User: The target is a MORN repeat protein from a Bacteroidota bacterium: MKKISIFIFFFAFNISVNAQTSSTSTSKTGCVVGDCIGMTGKYLFENGDKYNGEWVNGLRNGYGRYDYHTGEWYLGDFKNDTIAGQGNYRLLDGSWISGKWSNYILVAPGKETDPKYLNYKIPVMAKKSEVK

The starting binder is a nanobody (VHH): QVKLQESGGGLVQPGGSLRLSCASSVPLRRFITMGWYRQAPGKQRELVAGIKSSGRTNYADSVKGRFTISRDDAKNTVFLQMNSLTTEDTAVYYCNAGQVTSGGLKKYWGQGTQVTVSS

A model of the two together, with the target as the first chain:
């Protein structure tokens, strides 16, 4: 909504993720929850993409969810900012493509979608104040 | 450099059949989605049939029971078998494939093949 109420402006490091807070005057790019260097953190990209998951050396690495601004998303393993490992790609029609990935390429399709991964939710991380 | 090339279009009478082919310059397993779209003059391009790397297929309601999509990974080719054709099936048919990239699903298109159903 375009109502210009700026009462929710924080210093960037105190943004609460538990509330669906949105403001047209708020810049919400960068690491907004947790630690996007070597732990678990949520990162908002300027193009509207989002990543929530594990990081190593400032790169997406480990288990995470990447949301493309186009509406597709991936849930699974990342290696050094790439889709790699076991994972699930959600298409715009609501279907899933699951299996083992290497550098964005599906190299071993899963025989069936694992229901555990379809309903797995990355734990909601605490506010940035829990990051050292 | 992904390249898709359609073939098998042509002129056919109502009630006839055609089989379209889409040859890929790369192995089909690089794509998580493949499909056929069509566009009649003055109309929007519409999905006709799709097949995913999972094997799941989907069809437009207007072609269910008449059209069948399939793939042959050894030949790097996707097919559309079209039976019981009507004049409403007249269109340019396009092959489409989707590959995951860092920017999301990148769509590749063929140049199209004309299908004309006329008595």
């Amino acid at each position: 909504m375009k109502k210009i109420s700026i009462f929710i402006f924080f210093f960037a490091f105190n943004i609460s993720v538990n509330a669906q807070t949105s403001s047209t005057s708020t810049s919400k790019t960068g690491c907004v929850v947790g630690d996007c260097i070597g732990m678990t953190g949520k990162y908002l990209f300027e193009n509207g993409d989002k990543y929530n998951g594990e990081w190593v050396n400032g790169l997406r690495n480990g288990y995470g969810r990447y949301d493309y601004h186009t509406g597709e998303w991936y849930l699974g393993d990342f290696k050094n900012d790439t889709i790699a490992g076991q994972g699930n790609y959600r298409l715009l029609d609501g279907s899933w493509i699951s299996g083992k990935w290497s550098n964005y390429i599906l190299v071993a399709p899963g025989k069936e979608t694992d229901p555990k991964y379809l309903n797995y939710k990355i734990p909601v991380m605490a506010k940035k104040s829990e990051v050292k | 450099q992904v390249k898709l090339q359609e073939s098998g279009g042509g002129l056919v009478q109502p009630g006839g059949s055609l089989r379209l082919s889409c040859a890929s310059s790369v192995p089909l397993r690089r794509f998580i989605t493949m499909g056929w779209y069509r566009q009649a003059p003055g109309k929007q391009r519409e999905l006709v049939a799709g097949i995913k790397s999972s094997g799941r297929t989907n069809y437009a309601d207007s072609v269910k029971g008449r059209f069948t999509i399939s793939r042959d990974d050894a030949k790097n080719t996707v097919f559309l078998q079209m039976n019981s054709l009507t004049t409403e099936d007249t269109a340019v048919y396009y092959c489409n494939a989707g590959q995951v990239t860092s920017g999301g699903l990148k769509k590749y298109w063929g140049q199209g093949t004309q299908v004309t159903v006329s008595s």

Where do they meet?

Model: Mostly along the target's strands. With each chain numbered sequentially, binder I32 in CDR1 rests against target Y89, I97 and W101, and binder T33 against target L91. In CDR2, K52 contacts target L91 and I97 and forms a salt bridge with D93. In CDR3, V100 meets target Y89, W101 and Y104, S102 meets target Y104, and T101 and L105 make backbone hydrogen bonds to target Y68 and Y89, respectively. All structures and binding effects here are computed, not measured.

User: What does G104->F do in the first round?

Model: Binder G104 in CDR3 grazes target Y68, E72 and Y89. The variant is predicted to bind much more weakly, so the starting design remains the current lead. No reliable pose emerges; perhaps the ring does not fit, or the loop needs glycine's flexibility.

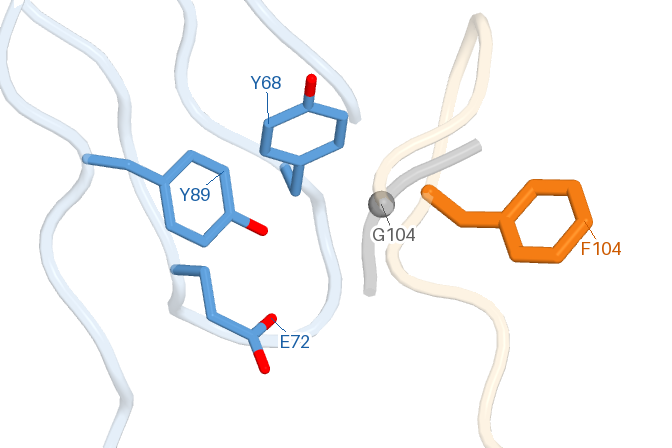
G104->F, with the old residue in gray, the new in orange, and target Y68, E72 and Y89 in blue. Here and below, any dashes link polar atoms that lie close in one sampled model; only those that persist from model to model count as bonds in the text.

User: What about T101->Y?

Model: Binder T101 makes the backbone hydrogen bond to target Y68. Predicted affinity falls. Tyrosine loses that bond and only brushes target Y68 and Y104, suggesting that its bulk displaces the loop.

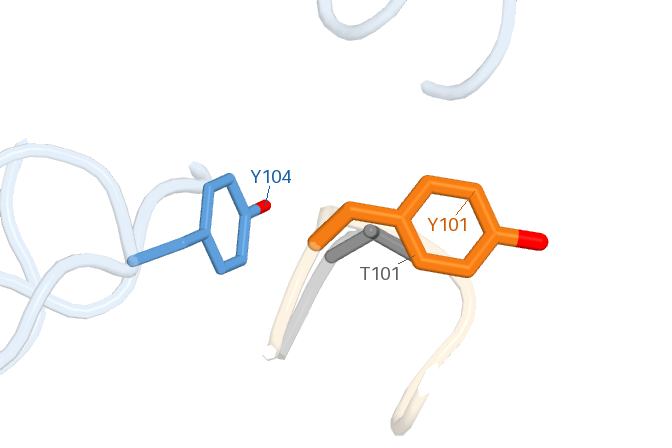
T101->Y beside target Y104.

User: And T33->A with G103->S?

Model: Binder T33 leans on target L91, while G103 in CDR3 skims target Y68. The pair is expected to reduce affinity. A33 has no lasting contact and S103 still skims Y68, though binder I32 gains target L91. Losing threonine's packing may matter, but so may constraining the glycine.

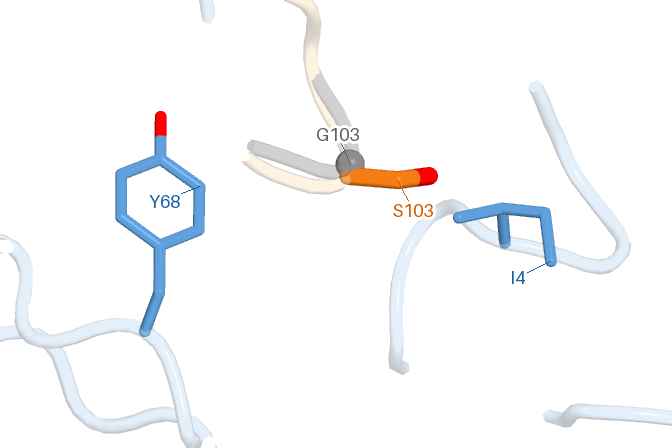
G103->S with target I4 and Y68.

User: How do V100->I and G104->I fare together?

Model: Binder V100 sits among target Y89, W101 and Y104, and G104 lightly touches target Y68, E72 and Y89. Predicted affinity falls sharply, and the complex cannot be placed with confidence. Two larger, branched side chains may crowd CDR3.

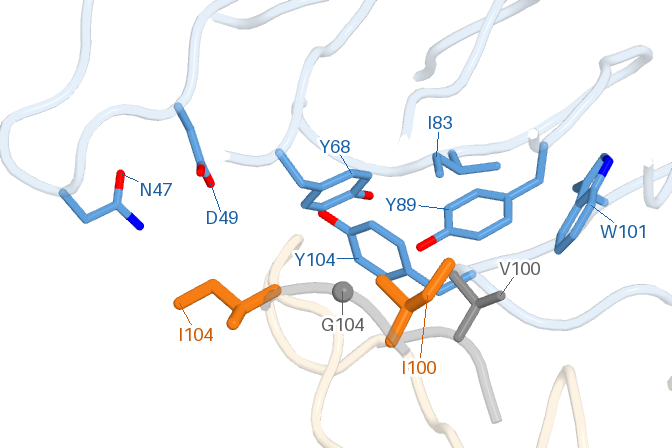
V100->I and G104->I amid target residues including Y68, I83, Y89, W101 and Y104.

User: What happens with S53->W and L105->E?

Model: S53 in CDR2 grazes target I97 and L106; binder L105 has its backbone bond to target Y89. This design is predicted to bind far more weakly and has no dependable pose. Tryptophan could clash, or glutamate could be repelled by target E72.

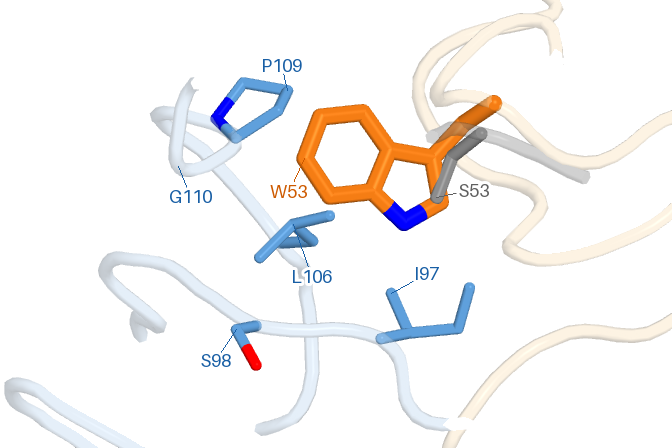
S53->W laid onto the earlier design's pose, near target I97, L106 and P109.

User: And G103->L with K107->E?

Model: In CDR3, G103 hardly reaches target Y68, and K107 has no consistent partner. The substitutions are expected to reduce affinity greatly. With no trustworthy pose, contacts cannot explain the loss, though altered loop shape or charge might.

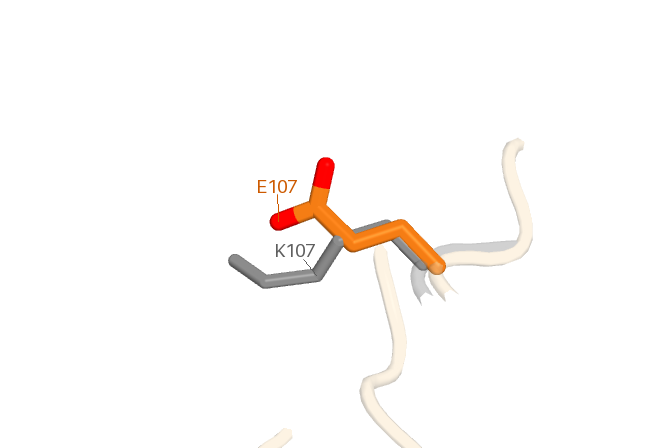
K107->E laid onto the earlier design's pose, with no target residue close enough to draw.

User: What do R29->A and I32->P do?

Model: In CDR1, R29 brushes target L106 and V107, and I32 lies against target Y89, I97 and W101. Predicted affinity rises, and both substitutions carry forward into the current lead.

A29 just reaches target L106, while P32 settles against target I97 and L106. Binder K52 gives up target L91 and the D93 salt bridge for a hydrogen bond to S95 and contact with W96. Target L91 now meets binder L105 instead of T33. Proline may stiffen CDR1 in a shape that seats the other loops better, but neither substitution is tested alone.

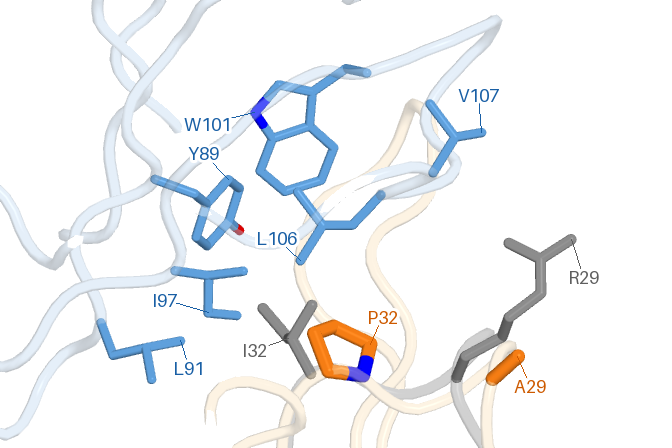
I32->P and R29->A with target Y89, L91, I97, W101, L106 and V107.

User: On that lead, what about K52->D?

Model: Binder K52 now bonds to target S95 and lies along W96. The variant is predicted to bind much more weakly. Aspartate holds no steady contact, and binder R56 stops packing against target E112, although binder T33 gains target I97. Aspartate is probably too short to replace lysine, and its charge may be unwelcome near target D93.

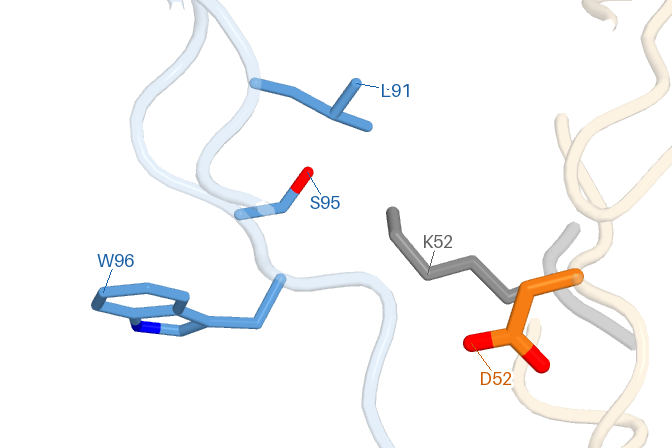
K52->D with target L91, S95 and W96.

User: How about P32->S with S54->L?

Model: Binder P32 contacts target I97 and L106, while S54 in CDR2 skims target P109 and G110. Predicted affinity falls steeply. S32 keeps only I97, and L54 nestles against target L106, A108 and P109, but binder K52 loses target S95 and W96. The added hydrophobic contact apparently cannot offset the disturbance around it.

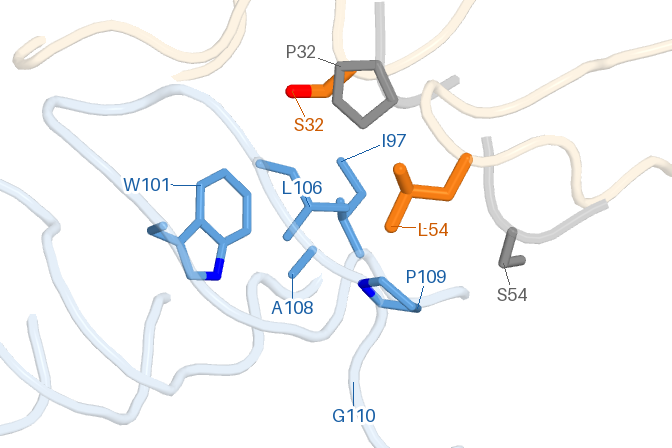
S54->L and P32->S with target I97, W101, L106, A108, P109 and G110.

User: And S102->L alone?

Model: S102 in CDR3 rests on target Y104. Leucine is expected to reduce affinity substantially. It rests on the same ring, so the contacts leave this unexplained; the loop may prefer a small polar residue here.

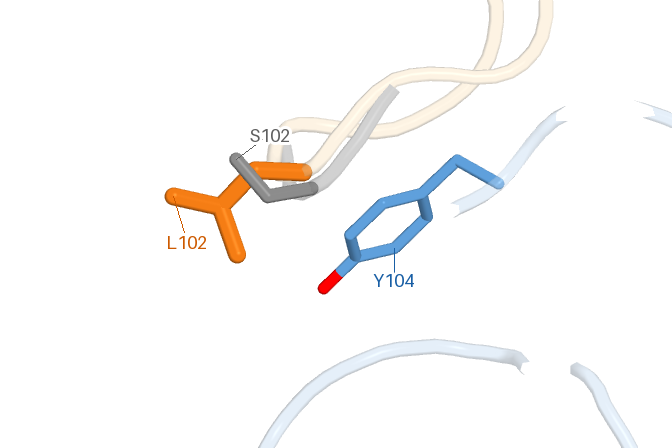
S102->L beside target Y104.

User: What comes of G104->S with L105->V?

Model: Binder G104 grazes target Y68, E72 and Y89. In the current lead, L105 makes backbone hydrogen bonds to target E72 and Y89 and packs against L91. The pair is predicted to bind far more weakly, without a reliable pose. Replacing glycine and branching the next side chain close to the backbone could distort this bonding segment.

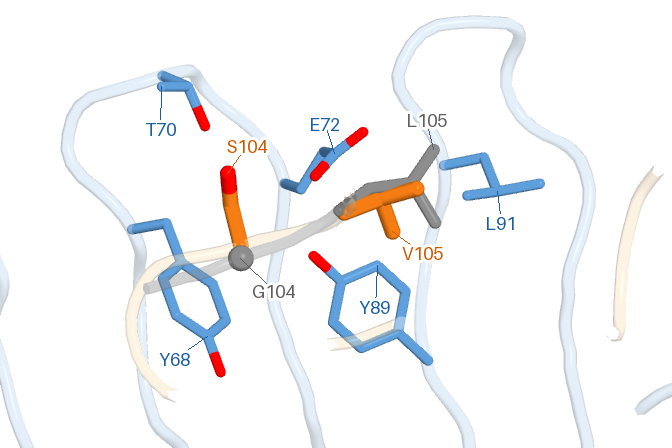
L105->V and G104->S laid onto the earlier design's pose, near target Y68, E72, Y89 and L91.

User: What about K52->I with S54->T?

Model: Binder K52 engages target S95 and W96, and S54 lightly touches target P109 and G110. There is a large fall in predicted affinity. The pose shifts, leaving I52 only brushing target L91 and W96, and T54 brushing target G110. Binder R56 loses its packing and salt bridge with target E112, and binder T33 replaces L105 on target L91. Isoleucine's side chain cannot hydrogen-bond, which plausibly contributes.

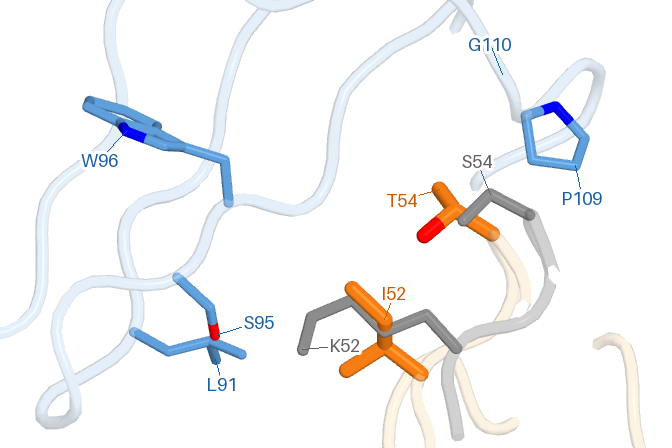
K52->I and S54->T with target L91, S95, W96, P109 and G110.

User: And R56->T?

Model: R56 in CDR2 lies against target E112 and forms a salt bridge with it. The variant is predicted to bind more tightly, so T56 joins A29 and P32 in the current lead. Threonine scarcely touches E112, and no new contact explains the gain. Possibly the salt bridge does not repay the cost of immobilizing and desolvating arginine.

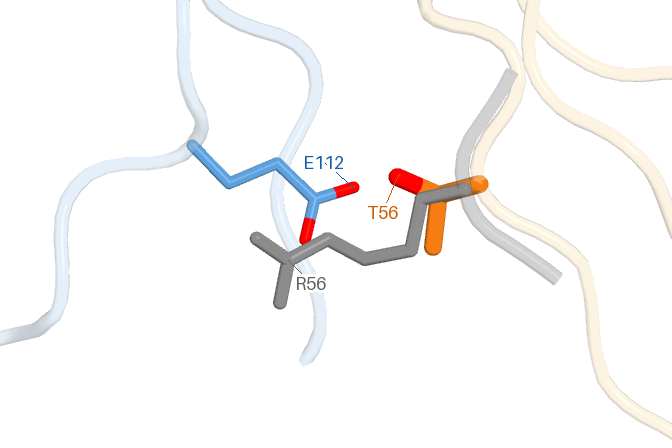
R56->T beside target E112.

User: How does P32->I with G103->S compare?

Model: Binder P32 sits on target I97 in this lead, and G103 skims target Y68. Predicted affinity falls, so the lead stands. S103 still skims Y68, and I32 recovers target Y89 and W101 alongside I97. Binder T33 and K52 return to target L91, and K52 trades target S95 for the D93 salt bridge. Binder L105 loses target L91 and its bond to E72. This reversal suggests that proline supports the newer arrangement, although S103 may share responsibility for the decline.

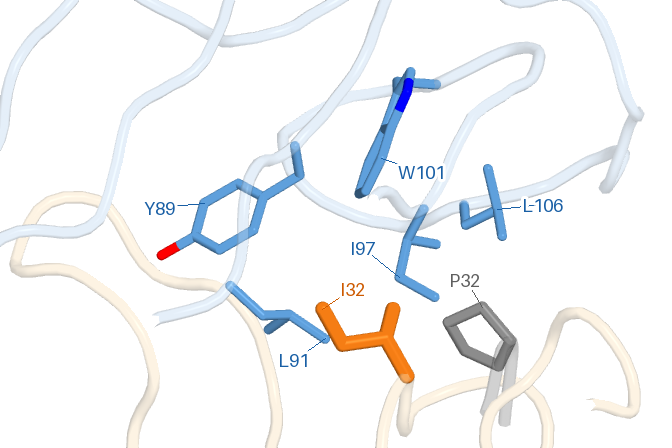
P32->I with target Y89, L91, I97, W101 and L106.

User: What about T101->S with S102->N?

Model: Binder T101 has its backbone bond to target Y68, and S102 rests on target Y104. Together the substitutions are expected to reduce affinity. Both interactions persist, so the contacts offer no explanation; the loop's preferred shape may change subtly.

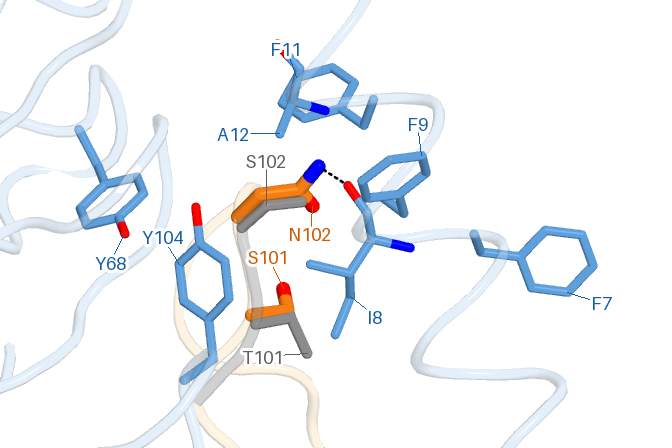
S102->N and T101->S, with the old binder laid onto the new pose, near target residues including F7, F11, Y68 and Y104.

User: Which design comes out best overall?

Model: The one carrying R29->A, I32->P and R56->T, which has a confidently modelled interface and is predicted to bind more tightly than the start: QVKLQESGGGLVQPGGSLRLSCASSVPLARFPTMGWYRQAPGKQRELVAGIKSSGTTNYADSVKGRFTISRDDAKNTVFLQMNSLTTEDTAVYYCNAGQVTSGGLKKYWGQGTQVTVSS

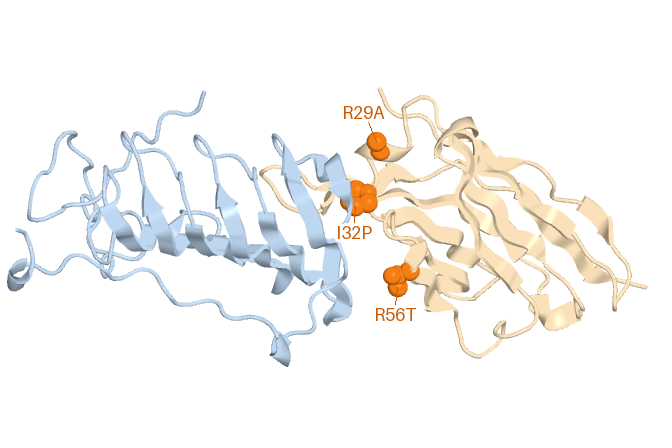
The final complex, with the target pale blue, the binder pale orange, and side chains that differ from the start as orange spheres.

User: What does this target want from a binder?

Model: The predictions favor compact side chains against its aromatic and aliphatic surface, supported by hydrogen bonds. In CDR1, that means P32 and T33 on target I97, accompanied by a small A29. In CDR2, they favor a long hydrogen-bond donor, K52, reaching target S95, and threonine over arginine at 56.

In CDR3, they favor the starting residues: hydrophobic V100 on target Y89 and W101, small polar S102 on target Y104, and L105 on target L91. Backbone hydrogen bonds link binder T101 to target Y68, and binder L105 to target E72 and Y89.

Every round that alters CDR3 lowers predicted affinity, which argues against adding bulk or negative charge there or replacing G103 and G104, although most of those substitutions come in pairs. Extra contacts are also no guarantee: the favored design does without the salt bridges to target D93 and E112, while the variant with new leucine packing at binder position 54 is predicted to bind much more weakly.